The target is a thioester dehydrase from Shewanella, or possibly one domain of it: MIESQLPRVLERQVEEQQVRLLLALDAGLPFFQGHFPAQPVLPGVAQLDWAIRFGCDYFGYDAEVATLEVLKFQQLMLPDTKIELLLNNQPGQNKFSFSYQLGDSRFASGRVLLAKGEH

The starting design is a 76-residue minibinder: MSLKLLIKIFKNVLKNAEKEKDKEIQKLNIAFFLVGSGLSKEDAYKILMEALKISKKEAKKIYNELEEEYKELLKQ

Co-folded model of the target and the binder:
């Protein structure tokens, strides 16, 4: 079972179908100590877990994740940095997209597809 | 996140990596998911075995190669 601690949110802009969060990647987060001692980086599953948890909370999804689509990991996310997380809902399609970015730099992105029902 | 879901996600990562023309980005996406994701080695082996229909021995070999490539990327 993979579980992650949520990062500090330094800024937030919440709209009906769009959320922007500025996240602090504090070096003290437990993910950096075990991954990897020589060069700490934010693990991919933490990036996905944060996007899923924030997106589901803000957009009101309570269903399980069915899959993730169009996943791209482009740059490593390092400790003691700030990263924007942009969430865009596609209401009626049980989908939302996420993007980790800062300025013109793109770090990771994808689309979360929620399960239609609990059956 | 269940192993079943992780296998589905990894198959999507492979599909997208096959379309990627930049070999460094292709390697990053694959290695980042399996090695850089925080998964245990045992879970990563299971994902490789199921997604590629290979033995555990071959999965360990592939994982070790990806791990070395990921460490080289960290040095940059």
């Amino acid at each position: 079972m993979i579980e992650s601690q949520l990062p500090r949110v330094l800024e937030r802009q919440v709209e009906e179908q769009q959320v922007r969060l500025l996240l602090a990647l504090d070096a003290g987060l437990p993910f950096f100590q075990g991954h990897f001692p020589a060069q700490p980086v934010l693990p991919g599953v933490a990036q996905l877990d944060w996007a899923i948890r924030f997106g589901c909370d803000y957009f009101g999804y309570d269903a399980e994740v069915a899959t993730l689509e169009v996943l791209k990991f482009q740059q490593l996310m390092l400790p003691d940095t700030k990263i924007e997380l942009l969430l865009n809902n596609q209401p009626g399609q049980n989908k939302f997209s996420f993007s980790y970015q800062l300025g013109d730099s793109r770090f990771a992105s994808g689309r979360v597809l929620l399960a239609k029902g609990e059956h | 996140m269940s192993l079943k879901l992780l296998i589905k996600i990894f198959k999507n990562v492979l599909k997208n990596a096959e379309k990627e023309k930049d070999k460094e980005i292709q390697k990053l996406n694959i290695a980042f998911f399996l090695v850089g994701s925080g998964l245990s080695k045992e879970d990563a082996y299971k994902i490789l075995m199921e997604a590629l229909k290979i033995s555990k021995k071959e999965a360990k070999k592939i994982y070790n190669e990806l791990e070395e490539e990921y460490k080289e990327l960290l040095k940059q």

The site on the target includes a strand and loop running from Val65 to Leu76, loop residues from His35 to Pro43, and a helix carrying Gly44, Val45 and Leu48. It offers both hydrophobic side chains and backbone groups available for hydrogen bonds. Every substitution below is in the binder, and each variant is built from and compared with the best design so far. All structures and outcomes are computed predictions, untested by experiment.

Binder Asn29 rests against target Phe73 and hydrogen-bonds to its backbone, while binder Gly38 grazes target His35 and Pro43. Should N29H with G38T be considered a gain-of-binding variant?

No, it is predicted to lose binding and cannot be placed reliably on the target. A histidine ring may fit poorly where asparagine meets the backbone, though either substitution could be responsible.

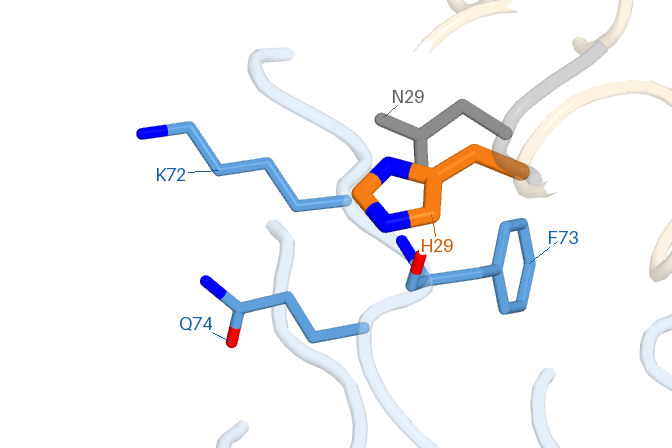
N29H is shown by target Lys72, Phe73 and Gln74, with the old side chain gray, the new one orange and target residues blue. In every panel, a dashed line is a polar contact in that particular model; the description keeps to bonds found in a majority of the models.

Binder Ile9 touches target Leu68 and Leu71, and binder Leu28 touches target Phe73 and Gln74. Suppose I9L and L28M are present: does this become a poorer binder?

Yes, a poorer one is predicted, with no dependable bound arrangement. Both substitutions preserve hydrophobic character, so shape may matter at one or both positions.

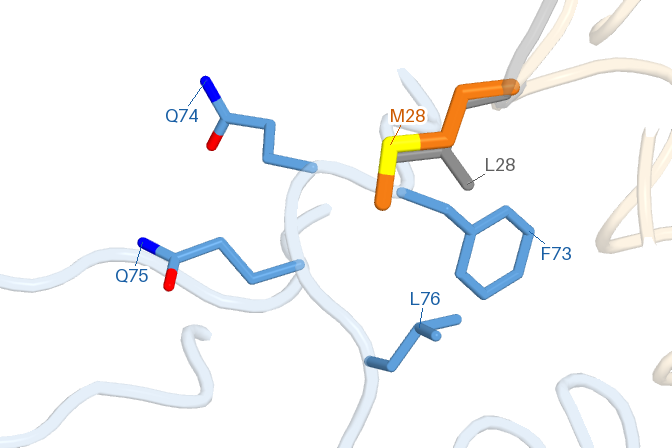
L28M is shown with target Phe73, Gln74, Gln75 and Leu76.

Binder Met1 brushes target Ile2, Leu48 and Ile52, while Asn12, in the binder's first helix, hydrogen-bonds to the backbone of target Val70. Could you help me check whether the M1E and N12K version is a better binder?

No, it is modelled as poorer, and its placement is uncertain. Lysine may be unable to reproduce the short amide's hydrogen bond, but M1E could also contribute.

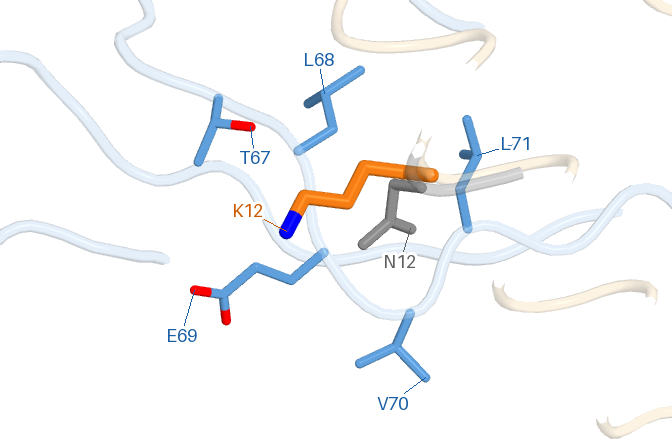
N12K is shown beside target Thr67 through Leu71.

Binder Asn29 bonds to the backbone of target Phe73, and Tyr70, in the binder's fourth helix, leans on target Phe36. Could you say whether the binder attaches better after N29L and Y70E?

No, it is expected to attach less well, and no convincing complex emerges. Leucine's side chain cannot form hydrogen bonds and glutamate replaces an aromatic ring with a charge, so either could be costly.

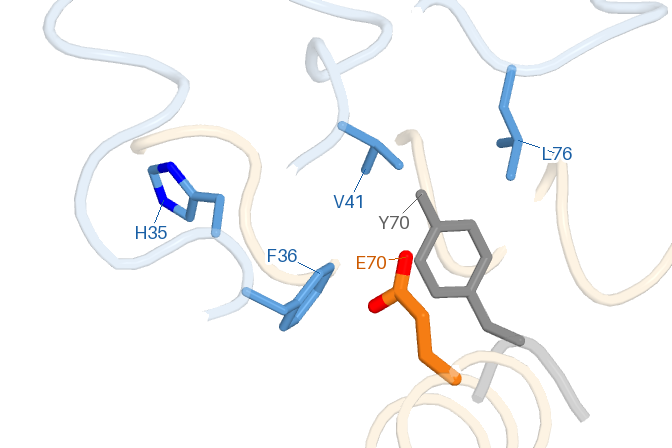
Y70E is shown with target His35, Phe36, Val41 and Leu76.

Binder Leu28 lies against target Phe73 and Gln74, and binder Tyr70 against target Phe36. How do L28F and Y70A alter recognition of the target?

Predicted recognition is about unchanged, and the pair is not kept. Binder Phe28 additionally reaches target Leu76, but Ala70 makes no lasting contact, and the binder loses packing with target Gln47 and a backbone bond to target Gly44. A gain and a loss may be cancelling.

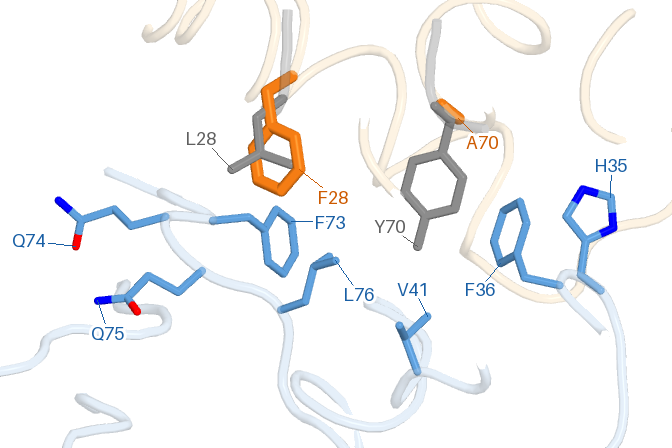
L28F and Y70A are shown with target residues including Phe36, Phe73, Gln74 and Leu76.

Ile25, in the binder's second helix, has no consistent contact with the target. Should I25E count as a gain-of-binding variant?

Yes, it gains predicted binding and becomes the best design so far. Binder Glu25 only skims target Lys72 and Gln74, while binder Asn12 gains a hydrogen bond to the backbone of target Leu68. A negative charge near the lysine plausibly suits this polar edge better than a hydrocarbon does.

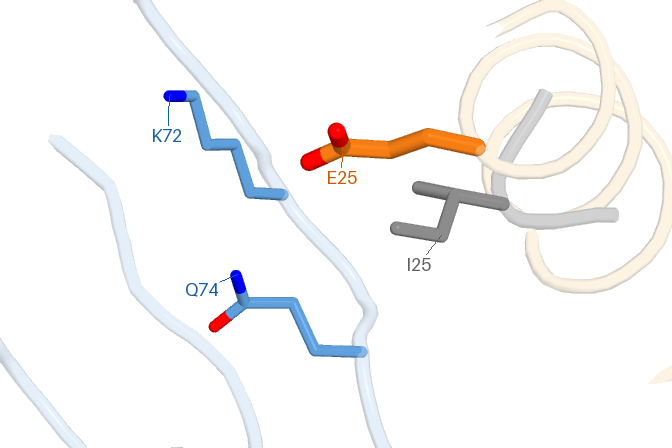
I25E is shown with target Lys72 and Gln74.

Binder Asn29 now touches target Lys72 while bonding to the backbone of target Phe73, and binder Gly38 still grazes target His35 and Pro43. Would N29Y and G38E make this a poorer binder?

Yes, the prediction is poorer, with no trustworthy bound position. Tyrosine may be too bulky so near the target backbone, or the binder's loop may need its glycine.

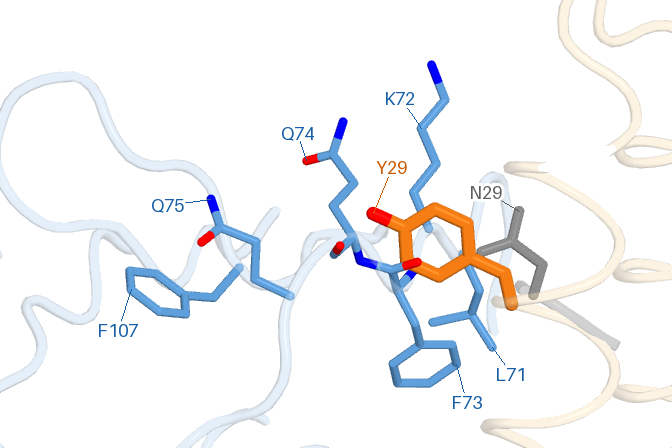
N29Y is shown with the variant laid onto the earlier design's pose, near target Leu71 through Gln75 and Phe107.

Binder Asn12 hydrogen-bonds to target Thr67 and the backbone of target Leu68, while binder Glu25 lightly meets target Lys72 and Gln74. Is the N12Y and E25Y version better than the best design so far?

No, it is a poorer binder in the prediction, and its contacts cannot be read reliably. The large rings may disrupt the asparagine's bonding, remove a useful charge attraction, or both.

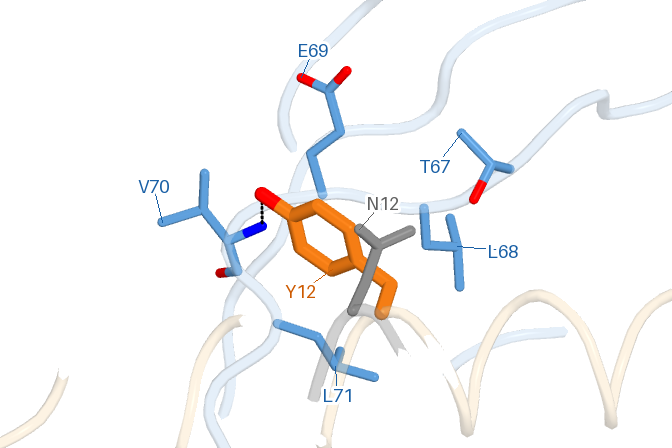
N12Y is shown beside target Thr67 through Leu71.

Binder Ser37, in a loop, makes a backbone-to-backbone hydrogen bond with target Val45, while Leu52, in the binder's third helix, has no regular target contact. Does the binder attach better after S37G and L52M?

Yes, it is predicted to attach better, and both substitutions carry forward. Gly37 keeps the bond, and Met52 stays off the interface. Binder Asn29 adds a bond to the backbone of target Leu71 and binder Phe32 reaches target Gln75, although binder Leu28 loses its contacts. Glycine's flexibility may let the loop settle more comfortably, but its effect is not separated from that of L52M.

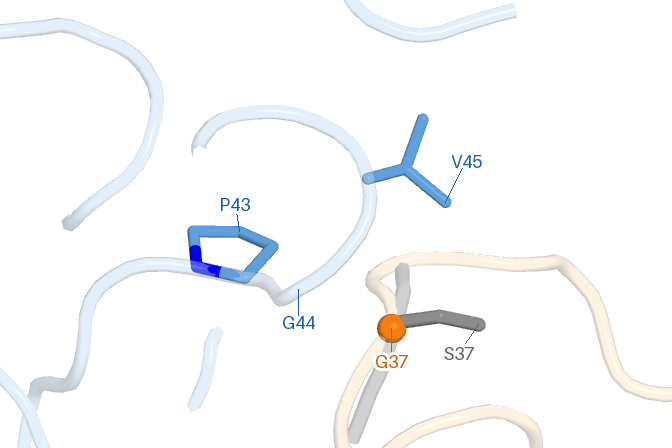
S37G is shown with target Pro43, Gly44 and Val45.

Leu5, in the binder's first helix, sits against target Val65. How does L5F change the way the binder recognises the target?

Modelled recognition worsens. Phe5 keeps that contact, but the binder's Asn12, Val13 and Leu39 lose their respective contacts with target Thr67, Leu71 and Val45. The larger ring may nudge the binder out of position.

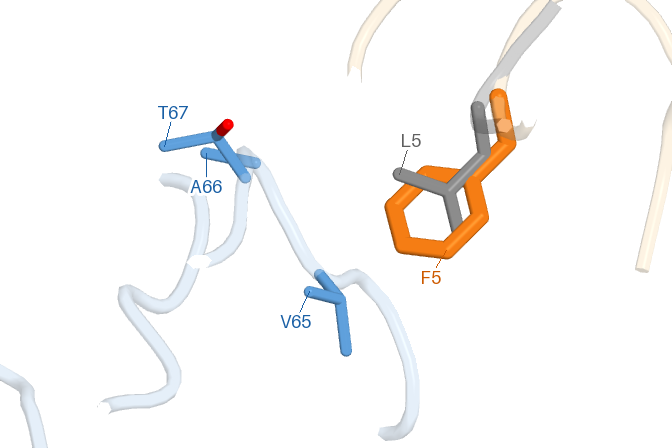
L5F is shown with target Val65, Ala66 and Thr67.

Binder Ile9 nestles against target Leu68, and binder Leu39 against target Val45. Should I9N with L39F be considered a gain-of-binding variant?

No, the predicted loss is large, and no credible bound arrangement remains. Asparagine puts a polar group against a hydrophobic patch, and phenylalanine may crowd the loop. Their shares of the loss are unknown.

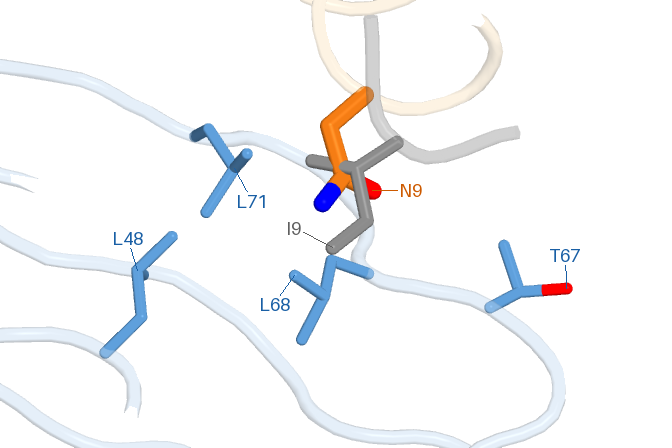
I9N is shown with target Leu48, Thr67, Leu68 and Leu71.

Binder Ser2, near the start of the chain, just brushes target Met1. Suppose S2F is present: is the binder poorer?

Yes, it is predicted to be poorer. Binder Phe2 grazes target Val45 instead, and binder Leu28 regains contact with target Gln74. These contacts do not explain the decline.

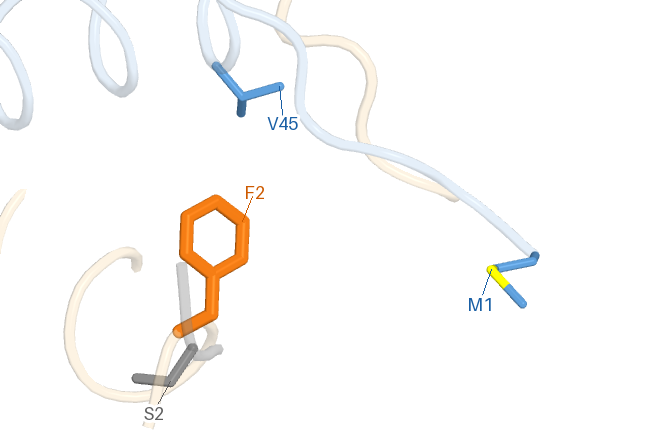
S2F is shown with target Met1 and Val45.

Binder Leu28 now lacks a stable contact, while its neighbour Asn29 touches target Lys72 and bonds to the backbones of target Leu71 and Phe73. Could you check whether the L28F and N29T version is a better binder?

Yes, it is the better binder as modelled, and both substitutions are kept. Binder Phe28 spreads across target Phe73, Gln74, Gln75 and Leu76, while binder Thr29 retains the contact with target Lys72 and the bond to target Phe73. Binder Glu25 gains packing and a hydrogen bond with target Gln74. Binder Phe32 trades target Gln75 for Pro43, and binder Tyr70 loses touch with target Leu76. A broad ring beside a small polar residue seems to suit this loop, though neither substitution is tested alone.

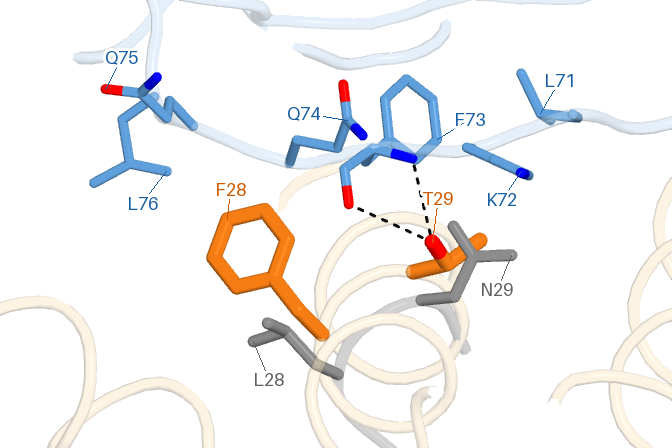
N29T and L28F are shown along target Leu71 through Leu76.

Binder Asn16 scarcely reaches target Val70, whereas binder Phe32 contacts target Pro43, Gly44, Phe73 and Leu76. Could you say whether attachment improves after N16Q and F32M?

No, predicted attachment is about as before, and neither is kept. Binder Gln16 rests on target Val70 and bonds to the backbones of target Val70 and Leu71, and binder Leu74 gains contact with target Phe36. However, binder Met32 touches only target Phe73, and binder Gly37 loses a backbone bond to target Gly44. The gains may offset the losses.

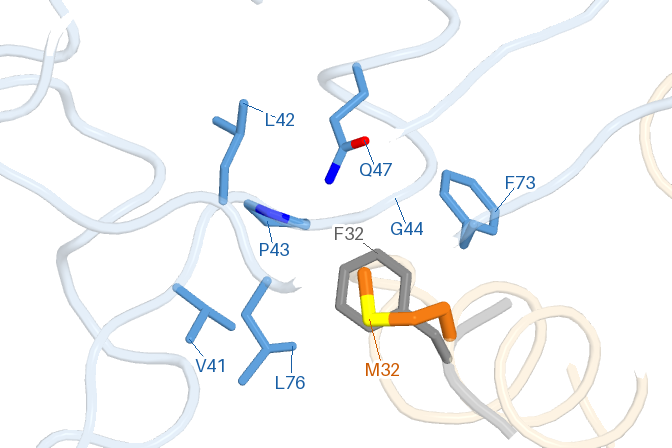
F32M, from the paired variant, is shown with target residues including Pro43, Gly44, Phe73 and Leu76.

With binder Phe32 still bridging those same target residues, how does F32M alone alter recognition?

Computed recognition is essentially unchanged, so phenylalanine stays. Binder Met32 touches target Phe73 and Leu76, binder Phe33 gains target Leu48, and binder Gly37 again loses its bond to target Gly44. A flexible hydrophobic side chain appears adequate here. The similar outcome also suggests that N16Q adds little, despite its hydrogen bonds.

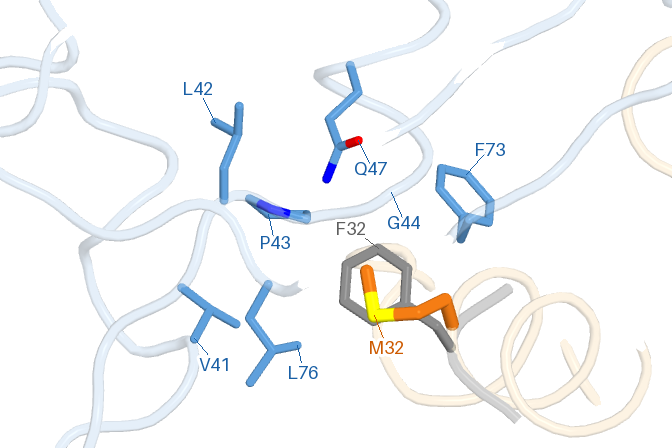
F32M alone is shown with target residues including Pro43, Gly44, Phe73 and Leu76.

Binder Tyr70 rests its ring on target Phe36. Should Y70F be regarded as a gain-of-binding variant?

Yes, it gains binding in the prediction and is carried forward. Binder Phe70 touches both target Phe36 and Leu76, and binder Leu74 also meets target Phe36. Removing the hydroxyl probably lets the ring sit more easily between these hydrophobic side chains.

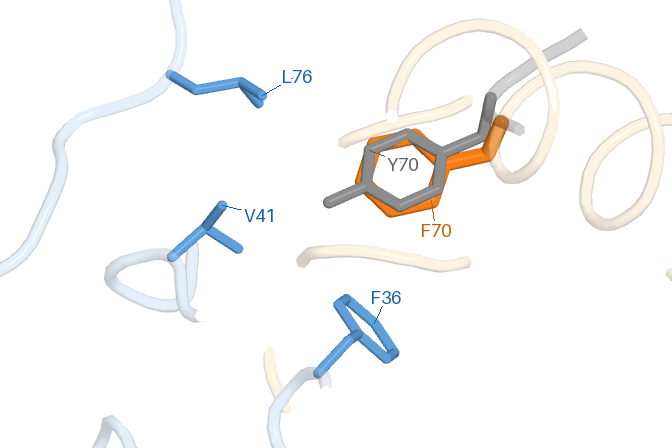
Y70F is shown with target Phe36, Val41 and Leu76.

Binder Glu25 lies against target Lys72 and Gln74, forming a salt bridge with the first and a hydrogen bond with the second. Binder Gly37 bonds backbone to backbone with target Gly44 and Val45. Would E25L and G37A make a poorer binder?

Yes, a poorer one is expected. Binder Leu25 keeps the packing without either polar interaction. Binder Ala37 keeps both bonds and presses on target Gly44, while binder Leu39 loses target Val45. The missing charge pair is a plausible cause, though the added methyl may also shift the loop.

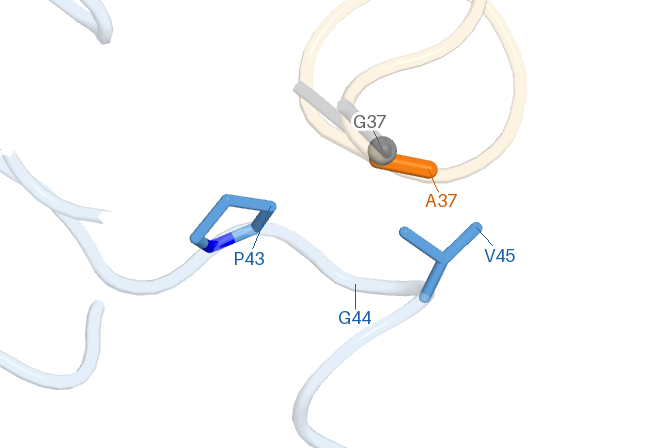
G37A is shown with target Pro43, Gly44 and Val45.

Binder Asn12 bonds to target Thr67 and the backbone of target Leu68, and binder Phe70 touches target Phe36 and Leu76. How do N12D and F70Y affect recognition?

Predicted recognition worsens. Binder Asp12 bonds to the backbone of target Val70 instead, and binder Tyr70 merely grazes target Val41. Binder Leu5 replaces Ile9 against target Thr67, and the binder's loop loses a bond to target His35 and packing with target Val45. Aspartate lacks the amide's hydrogen-bond donor and tyrosine undoes an earlier gain, so both may contribute.

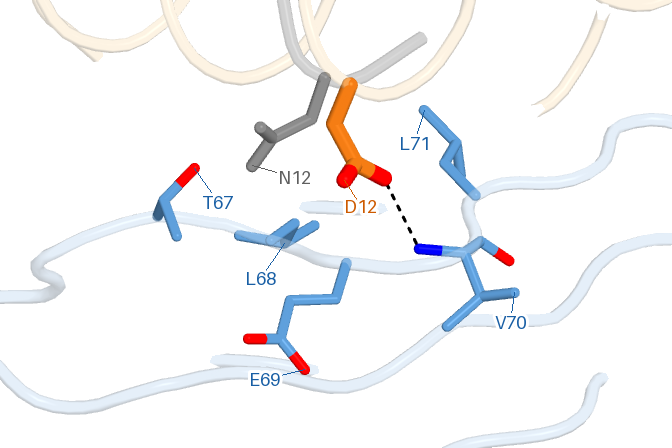
N12D is shown beside target Thr67 through Leu71.

The best design overall carries I25E, L28F, N29T, S37G, L52M and Y70F. It is predicted to bind far better than the starting design, with a confidently modelled interface. Its sequence is: MSLKLLIKIFKNVLKNAEKEKDKEEQKFTIAFFLVGGGLSKEDAYKILMEAMKISKKEAKKIYNELEEEFKELLKQ

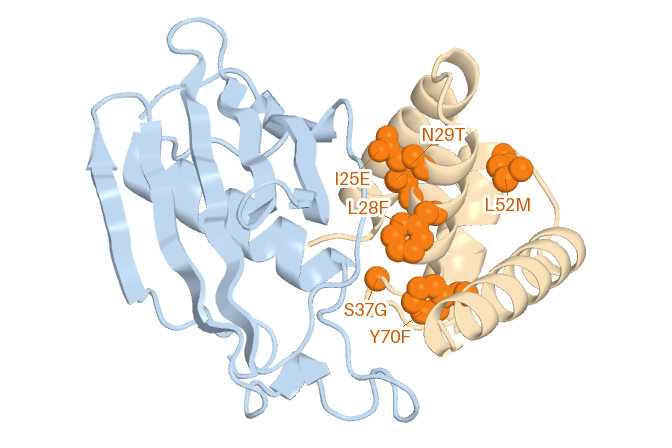
The whole final complex is shown with the target pale blue, the binder pale orange and the side chains that differ from the start as orange spheres.

What, then, does this target want from a binder?

The predictions favor hydrophobic coverage of target Phe73, Leu76 and Phe36, supplied by binder Phe28, Phe32, Phe33, Phe70 and Leu74. Methionine serves about as well at binder position 32, and phenylalanine is preferred to tyrosine at 70. Along target Val65 to Leu71, they favor the binder's aliphatic Leu5, Ile9 and Val13, with the neutral amide of Asn12 bonding to the strand.

They also favor a small hydrogen-bonding side chain at binder position 29, facing the backbone of target Phe73, and glutamate at 25, beside target Lys72 and Gln74. The binder's glycines at 36 to 38 offer backbone bonds to target His35, Gly44 and Val45, with binder Leu39 alongside.

The clearest things to avoid are phenylalanine at binder positions 2 and 5, each unfavorable alone. On the less certain evidence of paired substitutions, the predictions also discourage replacing binder Ile9, Asn12, Glu25 or Leu39, putting histidine, leucine or tyrosine at 29, and adding side chains at 37 or 38.